Minibinder variants against a serine/threonine protein kinase

The target is a non-specific serine/threonine protein kinase from Euteleostomi.

Target sequence: MRTTGMALFKQQNVEDFYDIGEELGSGQFAVVKRCVEKSTGTEYAAKFIKKRQSRSSRRGVRKEEIEREVRILQELQHPNVISLHDVYESRTDVVLILELVSGGELFDFLAQKETLSEEEATQFIKQVLDGVQYLHSKRIAHFDLKPENIMLLDRNIPLPRIKLIDFGLAHKIEAGTEFKNIFGTPEFVAPEIVNYEPLGLEADMWSIGVITYILLSGASPFLGDSKQETLGNISGVSYQFDEEFFNNTSELAKSFIRQLLEKDTRKRMTIHDALNHPWIKPVNPRQAMVKRLSVVNLENFKRQYARRRWKFSIRIVSLCNHFTRIMKKNQKMRLEDGRDCESDQEEEVVKRRPRSRKRSSTS

Starting binder sequence: SPHYLTGAELKEILLREVRYSRAQGVSDDEIMEIAREMRAELLQIIDDFMAEADEEIRAELQQERDEAIEVFDAIEDFIRNN

This is the structural model for those sequences.
């Protein structure tokens, strides 16, 4: 048994200490289930991460990546960041016992509202900023900030608590080290990621700018008709505040977004700058009034959020069908030639949605 | 391993999206607009695949295309009548 990280991972059977309940979600190499700690009766989420069994396998997550995520999570204790309670390890899995976050995505919650002022919107954005301030104070970059990773603890109150989740790409940024090769979700990644340049905490601030733009308007600032077009738009900082979507948006909100969507990382707002920006922290009664009177384009937000879901669904179906077709042809050709295939192309195809609820992949 | 998603499975996925969109308060007129846009996008994706395909694969893609049209016709009828 390897002892690296033994203080992090308990070797006992998790079911001796937790009653494991229903599935809450699944990914390509992870399943999340509700659980109850037997000794306290407290509910948690149990994330079962499938371990890679050999160096040559493409199934499962490398141990080093799991260890990095756990080490980062173990440092984190903040109201707006998911907390890690405990970690168990078996032969095939690592099980993270995580704070139960059951209120769903922030954007889904906002899509159900009839109206939303900029004042109300900044209350939620402020919580995102508070969580990121905590991370950046520890020199931790999240690197995958997006609407799917901004969750609610409990949606049954007027201002639900936000929790930042999913630290699978997170890294501690230390002086004198250079990070490259971290590529989050294309729509939300900063230009330095696209251009393969050294990365820092500034990448998270760009992602917050994109999230804010989408929240206020429903439109996505850089999203093109292809991945290549999207990345080109990011590199060129090619966006604008179309009046169609932003006709009721305050200049304070646009100023906030502009200073985050800044290509030069030295000029981009830091987390401390963002928390002190007048859109978040008005400095006089007129600025506060503007926020109360300015409204989010919620009608367009709801429509565009629905359109995003439809688009994702048809693209997943068409890609899965096409790759299945290609794999069947390749397998047929190899059988005629007598060759074996060792490729795991199926897992790469469904990376963004690693497991369809229709069980398109079993591992 | 993944399996081929049939026209019936595509239809069920899109019916779930219609129901979700309605639950969020999106109007049926806007849902119809989204459905028509997504029809055009899916057919374009299939056409792009056909442009790169050999004859055997192209025939299968044409069948998928025909199925997609039938599915979207049914979805549009559902939106109008339910």
């Amino acid at each position: 048994m390897r002892t690296t990280g033994m203080a992090l991972f308990k070797q006992q059977n998790v079911e001796d200490f937790y009653d494991i309940g229903e599935e809450l979600g699944s990914g390509q190499f992870a399943v999340v289930k509700r659980c109850v700690e037997k000794s306290t009766g407290t509910e948690y989420a149990a994330k079962f991460i499938k371990k890679r069994q050999s160096r040559s396998s493409r199934r499962g997550v490398r141990k080093e990546e799991i260890e990095r995520e756990v080490r980062i999570l173990q440092e984190l204790q903040h109201p707006n960041v998911i907390s890690l309670h405990d970690v168990y390890e078996s032969r095939t899995d690592v099980v993270l016992i995580l704070e139960l976050v059951s209120g769903g995505e922030l954007f889904d919650f906002l899509a159900q509202k009839e109206t939303l002022s900029e004042e109300e919107a900044t209350q939620f954005i402020k919580q995102v900023l508070d969580g990121v301030q905590y991370l950046h104070s520890k020199r931790i970059a999240h690197f995958d900030l997006k609407p799917e990773n901004i969750m609610l603890l409990d949606r049954n109150i007027p201002l639900p608590r936000i929790k930042l989740i999913d630290f699978g790409l997170a890294h501690k940024i230390e002086a004198g080290t250079e990070f490259k090769n971290i590529f989050g979700t294309p729509e939300f990644v900063a230009p330095e990621i696209v251009n393969y340049e050294p990365l820092g905490l500034e990448a998270d601030m760009w992602s917050i700018g994109v999230i804010t733009y989408i929240l206020l308007s429903g439109a996505s600032p850089f999203l093109g008709d292809s991945k290549q077009e999207t990345l080109g738009n990011i590199s060129g900082v090619s966006y604008q505040f179309d009046e169609e979507f932003f006709n009721n948006t305050s200049e304070l909100a646009k100023s906030f977004i502009r200073q985050l969507l800044e290509k030069d990382t030295r000029k981009r707002m830091t987390i401390h700058d963002a928390l002190n920006h007048p859109w978040i922290k008005p400095v006089n009664p007129r600025q506060a009034m503007v926020k109360r009177l300015s409204v989010v384009n919620l009608e367009n937000f709801k429509r565009q959020y629905a359109r995003r879901r439809w688009k994702f669904s048809i693209r997943i179906v068409s890609l899965c069908n096409h790759f299945t077709r290609i794999m069947k042809k390749n397998q047929k050709m190899r059988l005629e030639d007598g060759r074996d295939c060792e490729s795991d192309q199926e897992e790469e195809v469904v990376k963004r949605r690693p497991r369809s609820r229709k069980r398109s992949s079993t591992s | 391993s993944p399996h081929y998603l049939t026209g019936a499975e595509l239809k069920e996925i899109l019916l779930r999206e219609v129901r979700y969109s309605r639950a969020q308060g999106v109007s049926d007129d806007e849902i119809m607009e989204i459905a028509r846009e997504m029809r055009a996008e899916l057919l374009q994706i299939i056409d792009d695949f056909m442009a790169e395909a050999d004859e055997e694969i192209r025939a299968e893609l044409q069948q998928e295309r025909d199925e997609a049209i039938e599915v979207f016709d049914a979805i549009e009828d559902f939106i109008r009548n339910n």

All structures and binding outcomes described here come from computation, and none has been measured.

The first candidate, I57V, is predicted to be tolerated, ranking about level with the starting design. Ile57, in the binder's third helix, lies against Arg325 and Lys329 of the target. Valine is one carbon shorter and only grazes Arg325, so that packing seems to contribute little. The starting design remains the running best.

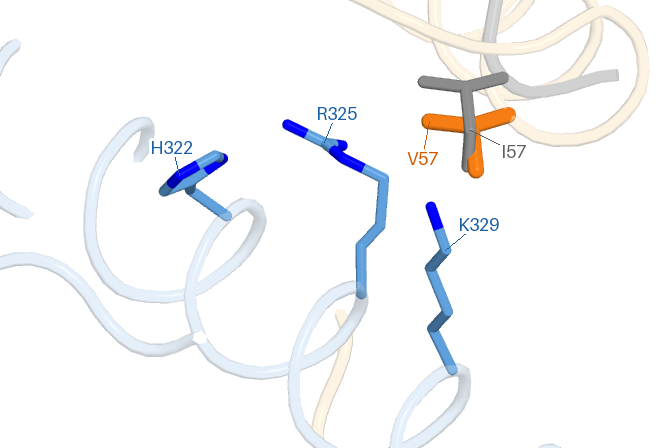
I57V beside target His322, Arg325 and Lys329, with the old side chain in gray, the new one in orange and target residues in blue. Each close-up shows one of several predicted models, with close polar atoms joined by dashes; the text follows the consensus of the predictions, so the two can differ.

I13W ranks lower and is dropped. Ile13, in the binder's first helix, makes only glancing contact with target Ser313 and Val317, whereas tryptophan rests against both and reaches Ile316 too. The contacts do not explain the decline. The bulky ring may fit awkwardly, but in any case more contact need not mean a better design.

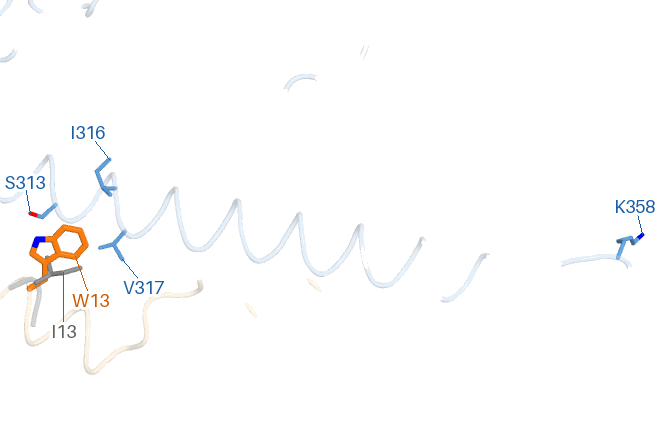
I13W with target Ser313, Ile316 and Val317.

L5I is predicted to improve binding and becomes the running best. In the loop before the binder's first helix, Leu5 sits against target Val317 and makes a backbone hydrogen bond to Asn321. Isoleucine keeps both interactions and adds contact with target Cys320. The two side chains are the same size, so the gain probably comes from shape, with branching nearer the backbone suiting this small hydrophobic patch.

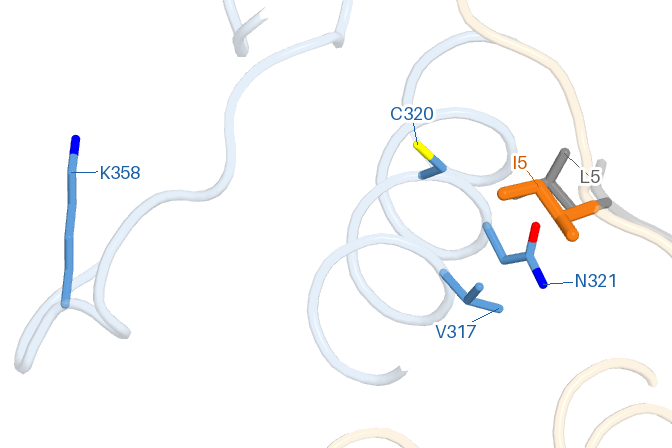
L5I with target Val317, Cys320 and Asn321.

The candidate Y20H+E30G+L61Y is expected to be a weaker binder and is set aside. In the binder's first helix, Tyr20 hydrogen bonds to target Asp108 and lies against Asp108, Tyr305 and Arg309, while histidine engages only Arg309, by packing and a hydrogen bond. In the second helix, glycine gives up the salt bridge from Glu30 to target Arg303, and it is also a poor helix former. In the third, tyrosine preserves the contact of Leu61 with target Arg325 and adds a hydrogen bond to His322. The losses at positions 20 and 30 are plausible causes, but the three mutations cannot be separated here.

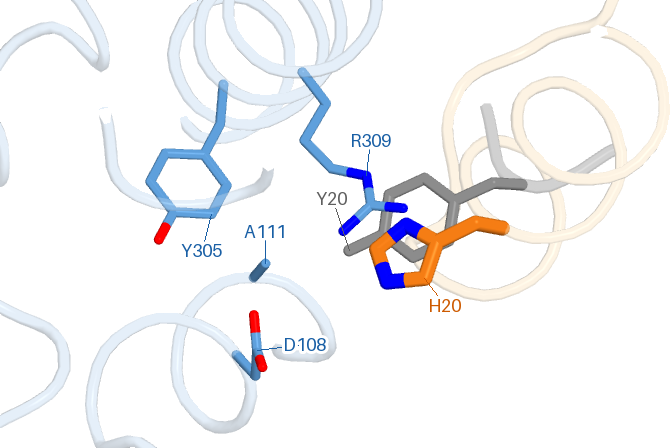
Y20H with target Asp108, Ala111, Tyr305 and Arg309.

On its own, L61A is predicted to be damaging, so leucine stays. Binder Leu61 leans on target Arg325, which alanine can scarcely reach. Nearby, binder Glu60 switches its salt bridge from target Arg325 to Lys328. Arginine has a long aliphatic stem beneath its charge, and position 61 probably needs enough length to cover it.

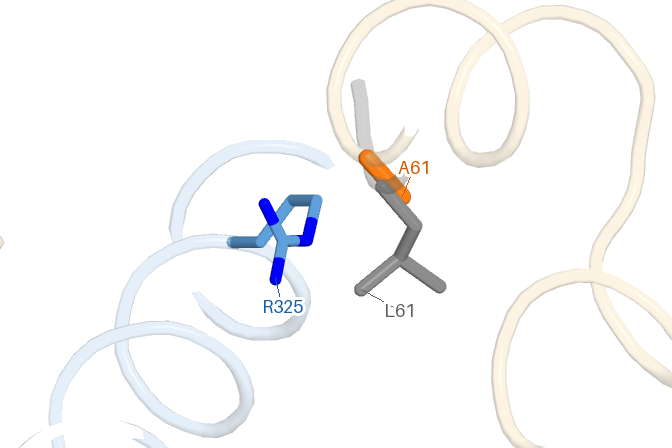
L61A with target Arg325.

Y4Q is predicted to impair binding and is not kept. Tyr4, in the binder's opening loop, rests on target Asn321. Glutamine retains that contact, adds a hydrogen bond to the Asn321 backbone and touches Thr324, so the local contacts offer no clear explanation. An aromatic ring may steady the loop better than a flexible amide. There are distant shifts too, including binder Glu30 trading its salt bridge with target Arg303 for one with Arg307.

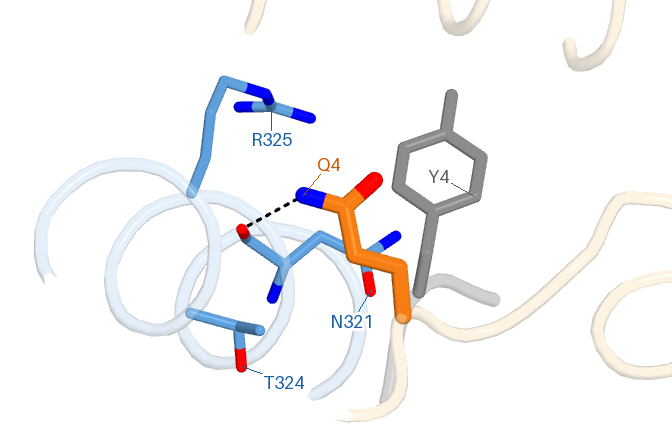
Y4Q with target Asn321, Thr324 and Arg325.

With I34W the design ranks higher, and the mutation joins L5I in the running best. Ile34, in the binder's second helix, contacts target Arg307 and Trp310. Tryptophan keeps these and extends along the target helix to Arg303 and Ala306. A broad indole suits a surface of arginine stems, an alanine and another aromatic ring, which may account for the gain. The surroundings adjust as well: binder Ile31 now meets target Trp310, while binder Tyr20 loses its packing against target Asp108.

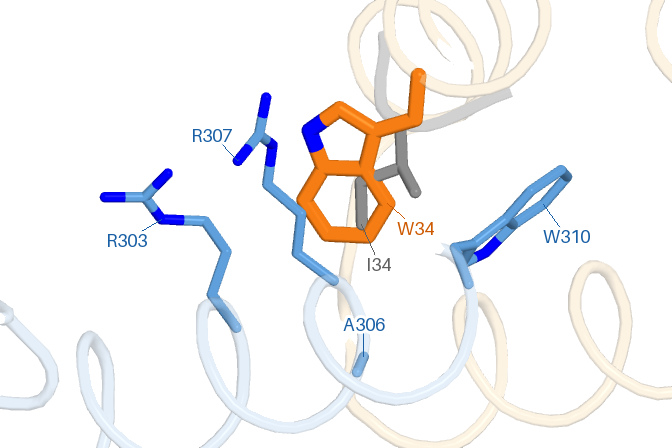
I34W with target Arg303, Ala306, Arg307 and Trp310.

Q24I+E30D+F49E is predicted to be advantageous, and all three mutations pass into the running best. Gln24, in the binder's first helix, only brushes target Ala111, Gln112 and Lys302, whereas isoleucine settles against Ala111 and Lys302 and makes a backbone hydrogen bond to the latter. Binder Asp30 keeps the packing and salt bridge that glutamate makes with target Arg303. Further along the second helix, Phe49 lies against target His322, and glutamate replaces this with a hydrogen bond to His322 and a salt bridge to Arg325, while binder Glu60 loses its own bridge to that arginine. Closer packing at position 24 and charge pairing at position 49 could both help, but neither is tested alone.

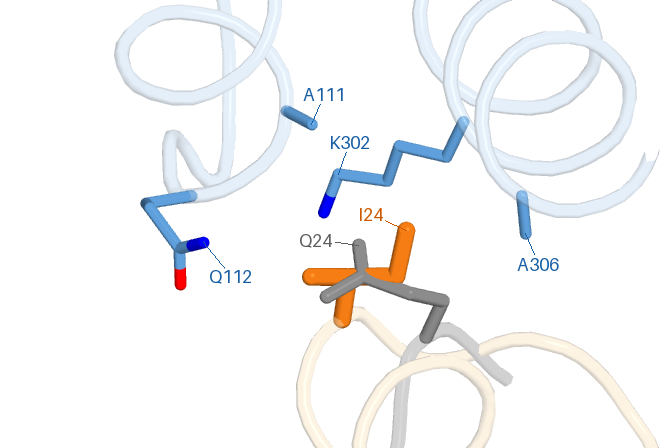
Q24I with target Ala111, Gln112, Lys302 and Ala306.

Y20N ranks below the running best and is discarded. Binder Tyr20 spans two parts of the target, hydrogen bonding to Asp108 while its ring lies against Tyr305 and Arg309. Asparagine retains only the Arg309 contact. This suggests that the reach and aromatic surface of tyrosine matter, in keeping with the earlier candidate that carries histidine here.

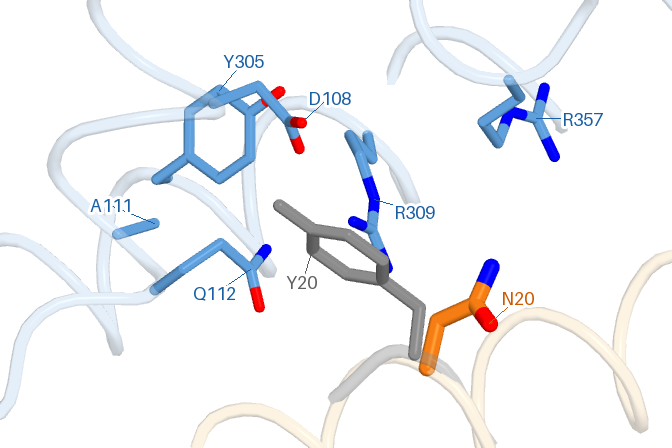
Y20N with target Asp108, Tyr305, Arg309 and their neighbors.

E17Y is expected to give a far weaker binder, and glutamate is retained. Glu17, in the binder's first helix, lies against target Arg309 and Trp310 and forms a salt bridge with Arg309. Tyrosine keeps the packing and adds Ser313, but cannot supply the charge. Binder Tyr20, a helical turn away, also loses contact with target Tyr305. The missing salt bridge is the likeliest cause of so large a drop, perhaps compounded by the new ring disturbing its neighbor.

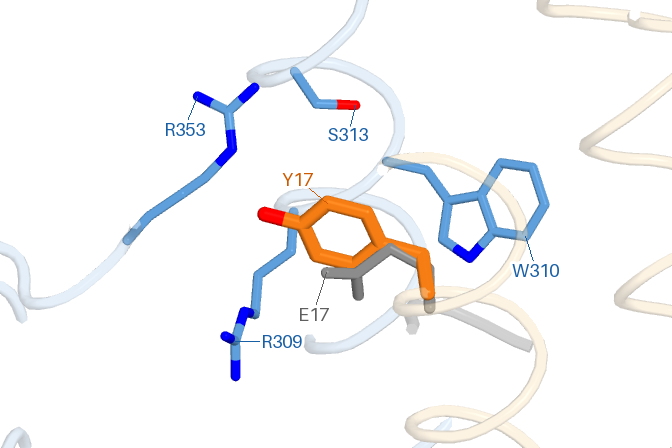
E17Y with target Arg309, Trp310 and Ser313.

E49D leaves predicted binding essentially unchanged, and the running best keeps Glu49. The shorter aspartate loses the hydrogen bond to target His322 but still forms the salt bridge with Arg325. That hydrogen bond therefore looks dispensable, at least while an acid at this position can reach the arginine.

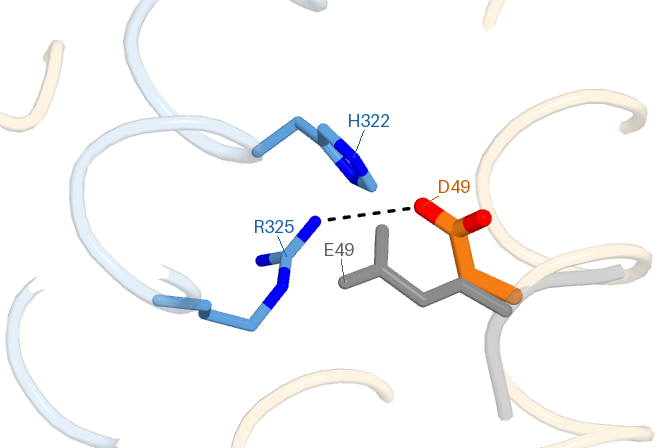
E49D with target His322 and Arg325.

The combination S1R+V18Y+Y20D is predicted to impair binding and is not carried forward. At the binder's amino terminus, Ser1 hardly touches target Glu348, and arginine finds no lasting partner. Binder Val18 sits against target Trp310, which the larger tyrosine only skims. Binder Asp20 gains a salt bridge to target Arg309 but gives up the contacts of tyrosine with Asp108 and Tyr305. No single mutation can be blamed, although every candidate that replaces Tyr20 has lost those same contacts and ranked lower.

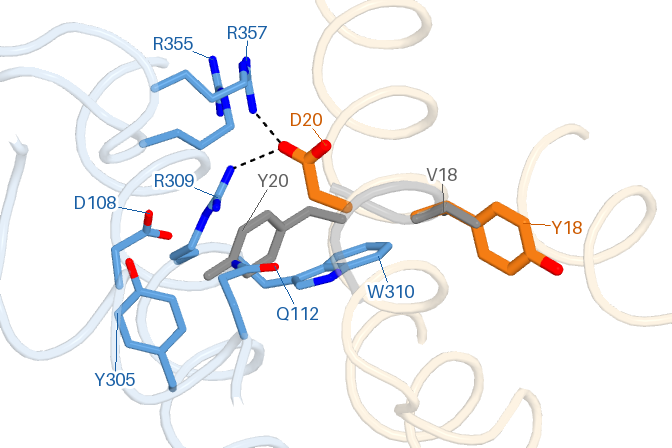
Y20D and V18Y with target Asp108, Tyr305, Arg309 and Trp310.

The reversion W34I ranks about the same as the running best, which keeps Trp34. Isoleucine loses target Arg303 but touches Ala306, Arg307 and Trp310. Elsewhere, binder Ile31 leaves target Trp310, while binder Val26 gains contact with target Lys302, and binder Glu41 packs against target Lys311 and pairs with Arg315. The earlier advantage of tryptophan thus seems to depend on context. With Q24I+E30D+F49E present, isoleucine also reaches Ala306, and the other adjustments may make up the difference.

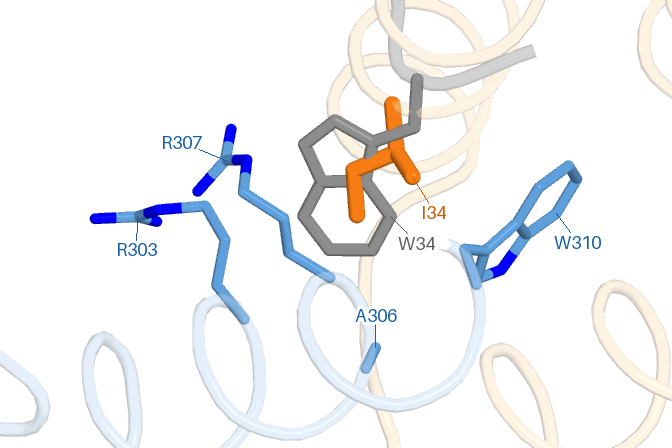
W34I with target Arg303, Ala306, Arg307 and Trp310.

R16Q+I31T+L61Q is predicted to be tolerated, with no clear gain, so the running best stands. Neither arginine nor glutamine at binder position 16 has a persistent target contact. Threonine at position 31 largely withdraws from target Trp310, while glutamine at position 61 lies against target Arg325 as leucine does. Unless the mutations offset one another, the Ile31 contact is minor, and position 61 accepts a polar side chain that keeps the packing alanine loses.

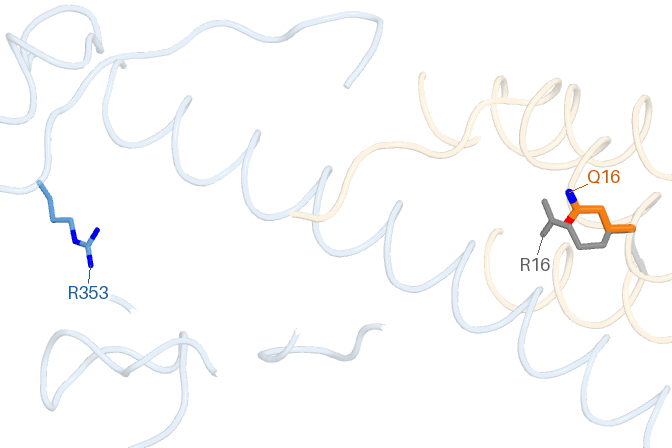
R16Q with target Arg353.

The best design overall carries L5I+Q24I+E30D+I34W+F49E. It ranks far higher than the starting design, and its interface is predicted with confidence.

Final binder sequence: SPHYITGAELKEILLREVRYSRAIGVSDDDIMEWAREMRAELLQIIDDEMAEADEEIRAELQQERDEAIEVFDAIEDFIRNN

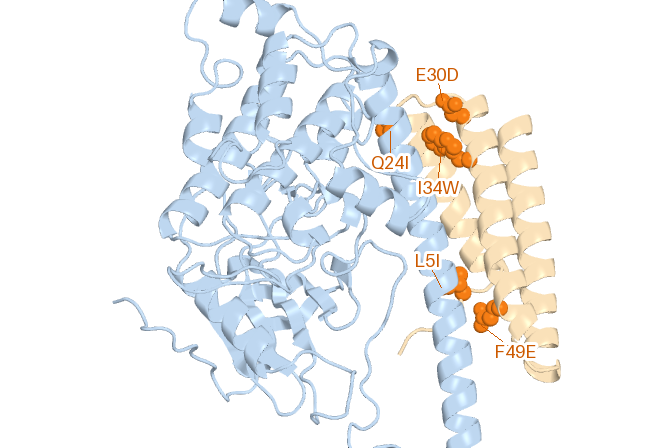
The whole final complex, with the target in pale blue, the binder in pale orange and the side chains that differ from the start as orange spheres.

The predictions favor a binder that follows the target's helical surface from Lys302 to Arg325, covering its hydrophobic residues and pairing acids with its arginines. Target Trp310 is surrounded by binder residues including Leu14, Val18, Trp34, Ala35 and Met38, though of these only position 34 is varied alone. The clearest preferences are on the binder's first helix: glutamate at position 17 to pair with target Arg309, and tyrosine at position 20 to reach Asp108 and Tyr305. In the opening loop, tyrosine is favored over glutamine at position 4, and isoleucine over leucine at position 5.

Binder position 34 suits a sizable hydrophobic residue, with tryptophan ahead of isoleucine in one background and level in another. Position 61 appears to need a side chain long enough to lie against target Arg325. Binder Ile24, Asp30 and Glu49 are favored as a group, and either acid serves at position 49, while position 57 and probably positions 16 and 31 leave some freedom. The predictions argue against exchanging Glu17 for a neutral aromatic, replacing Tyr20 with smaller polar residues, trimming Leu61 to alanine or placing tryptophan at position 13, even where the change brings new contacts.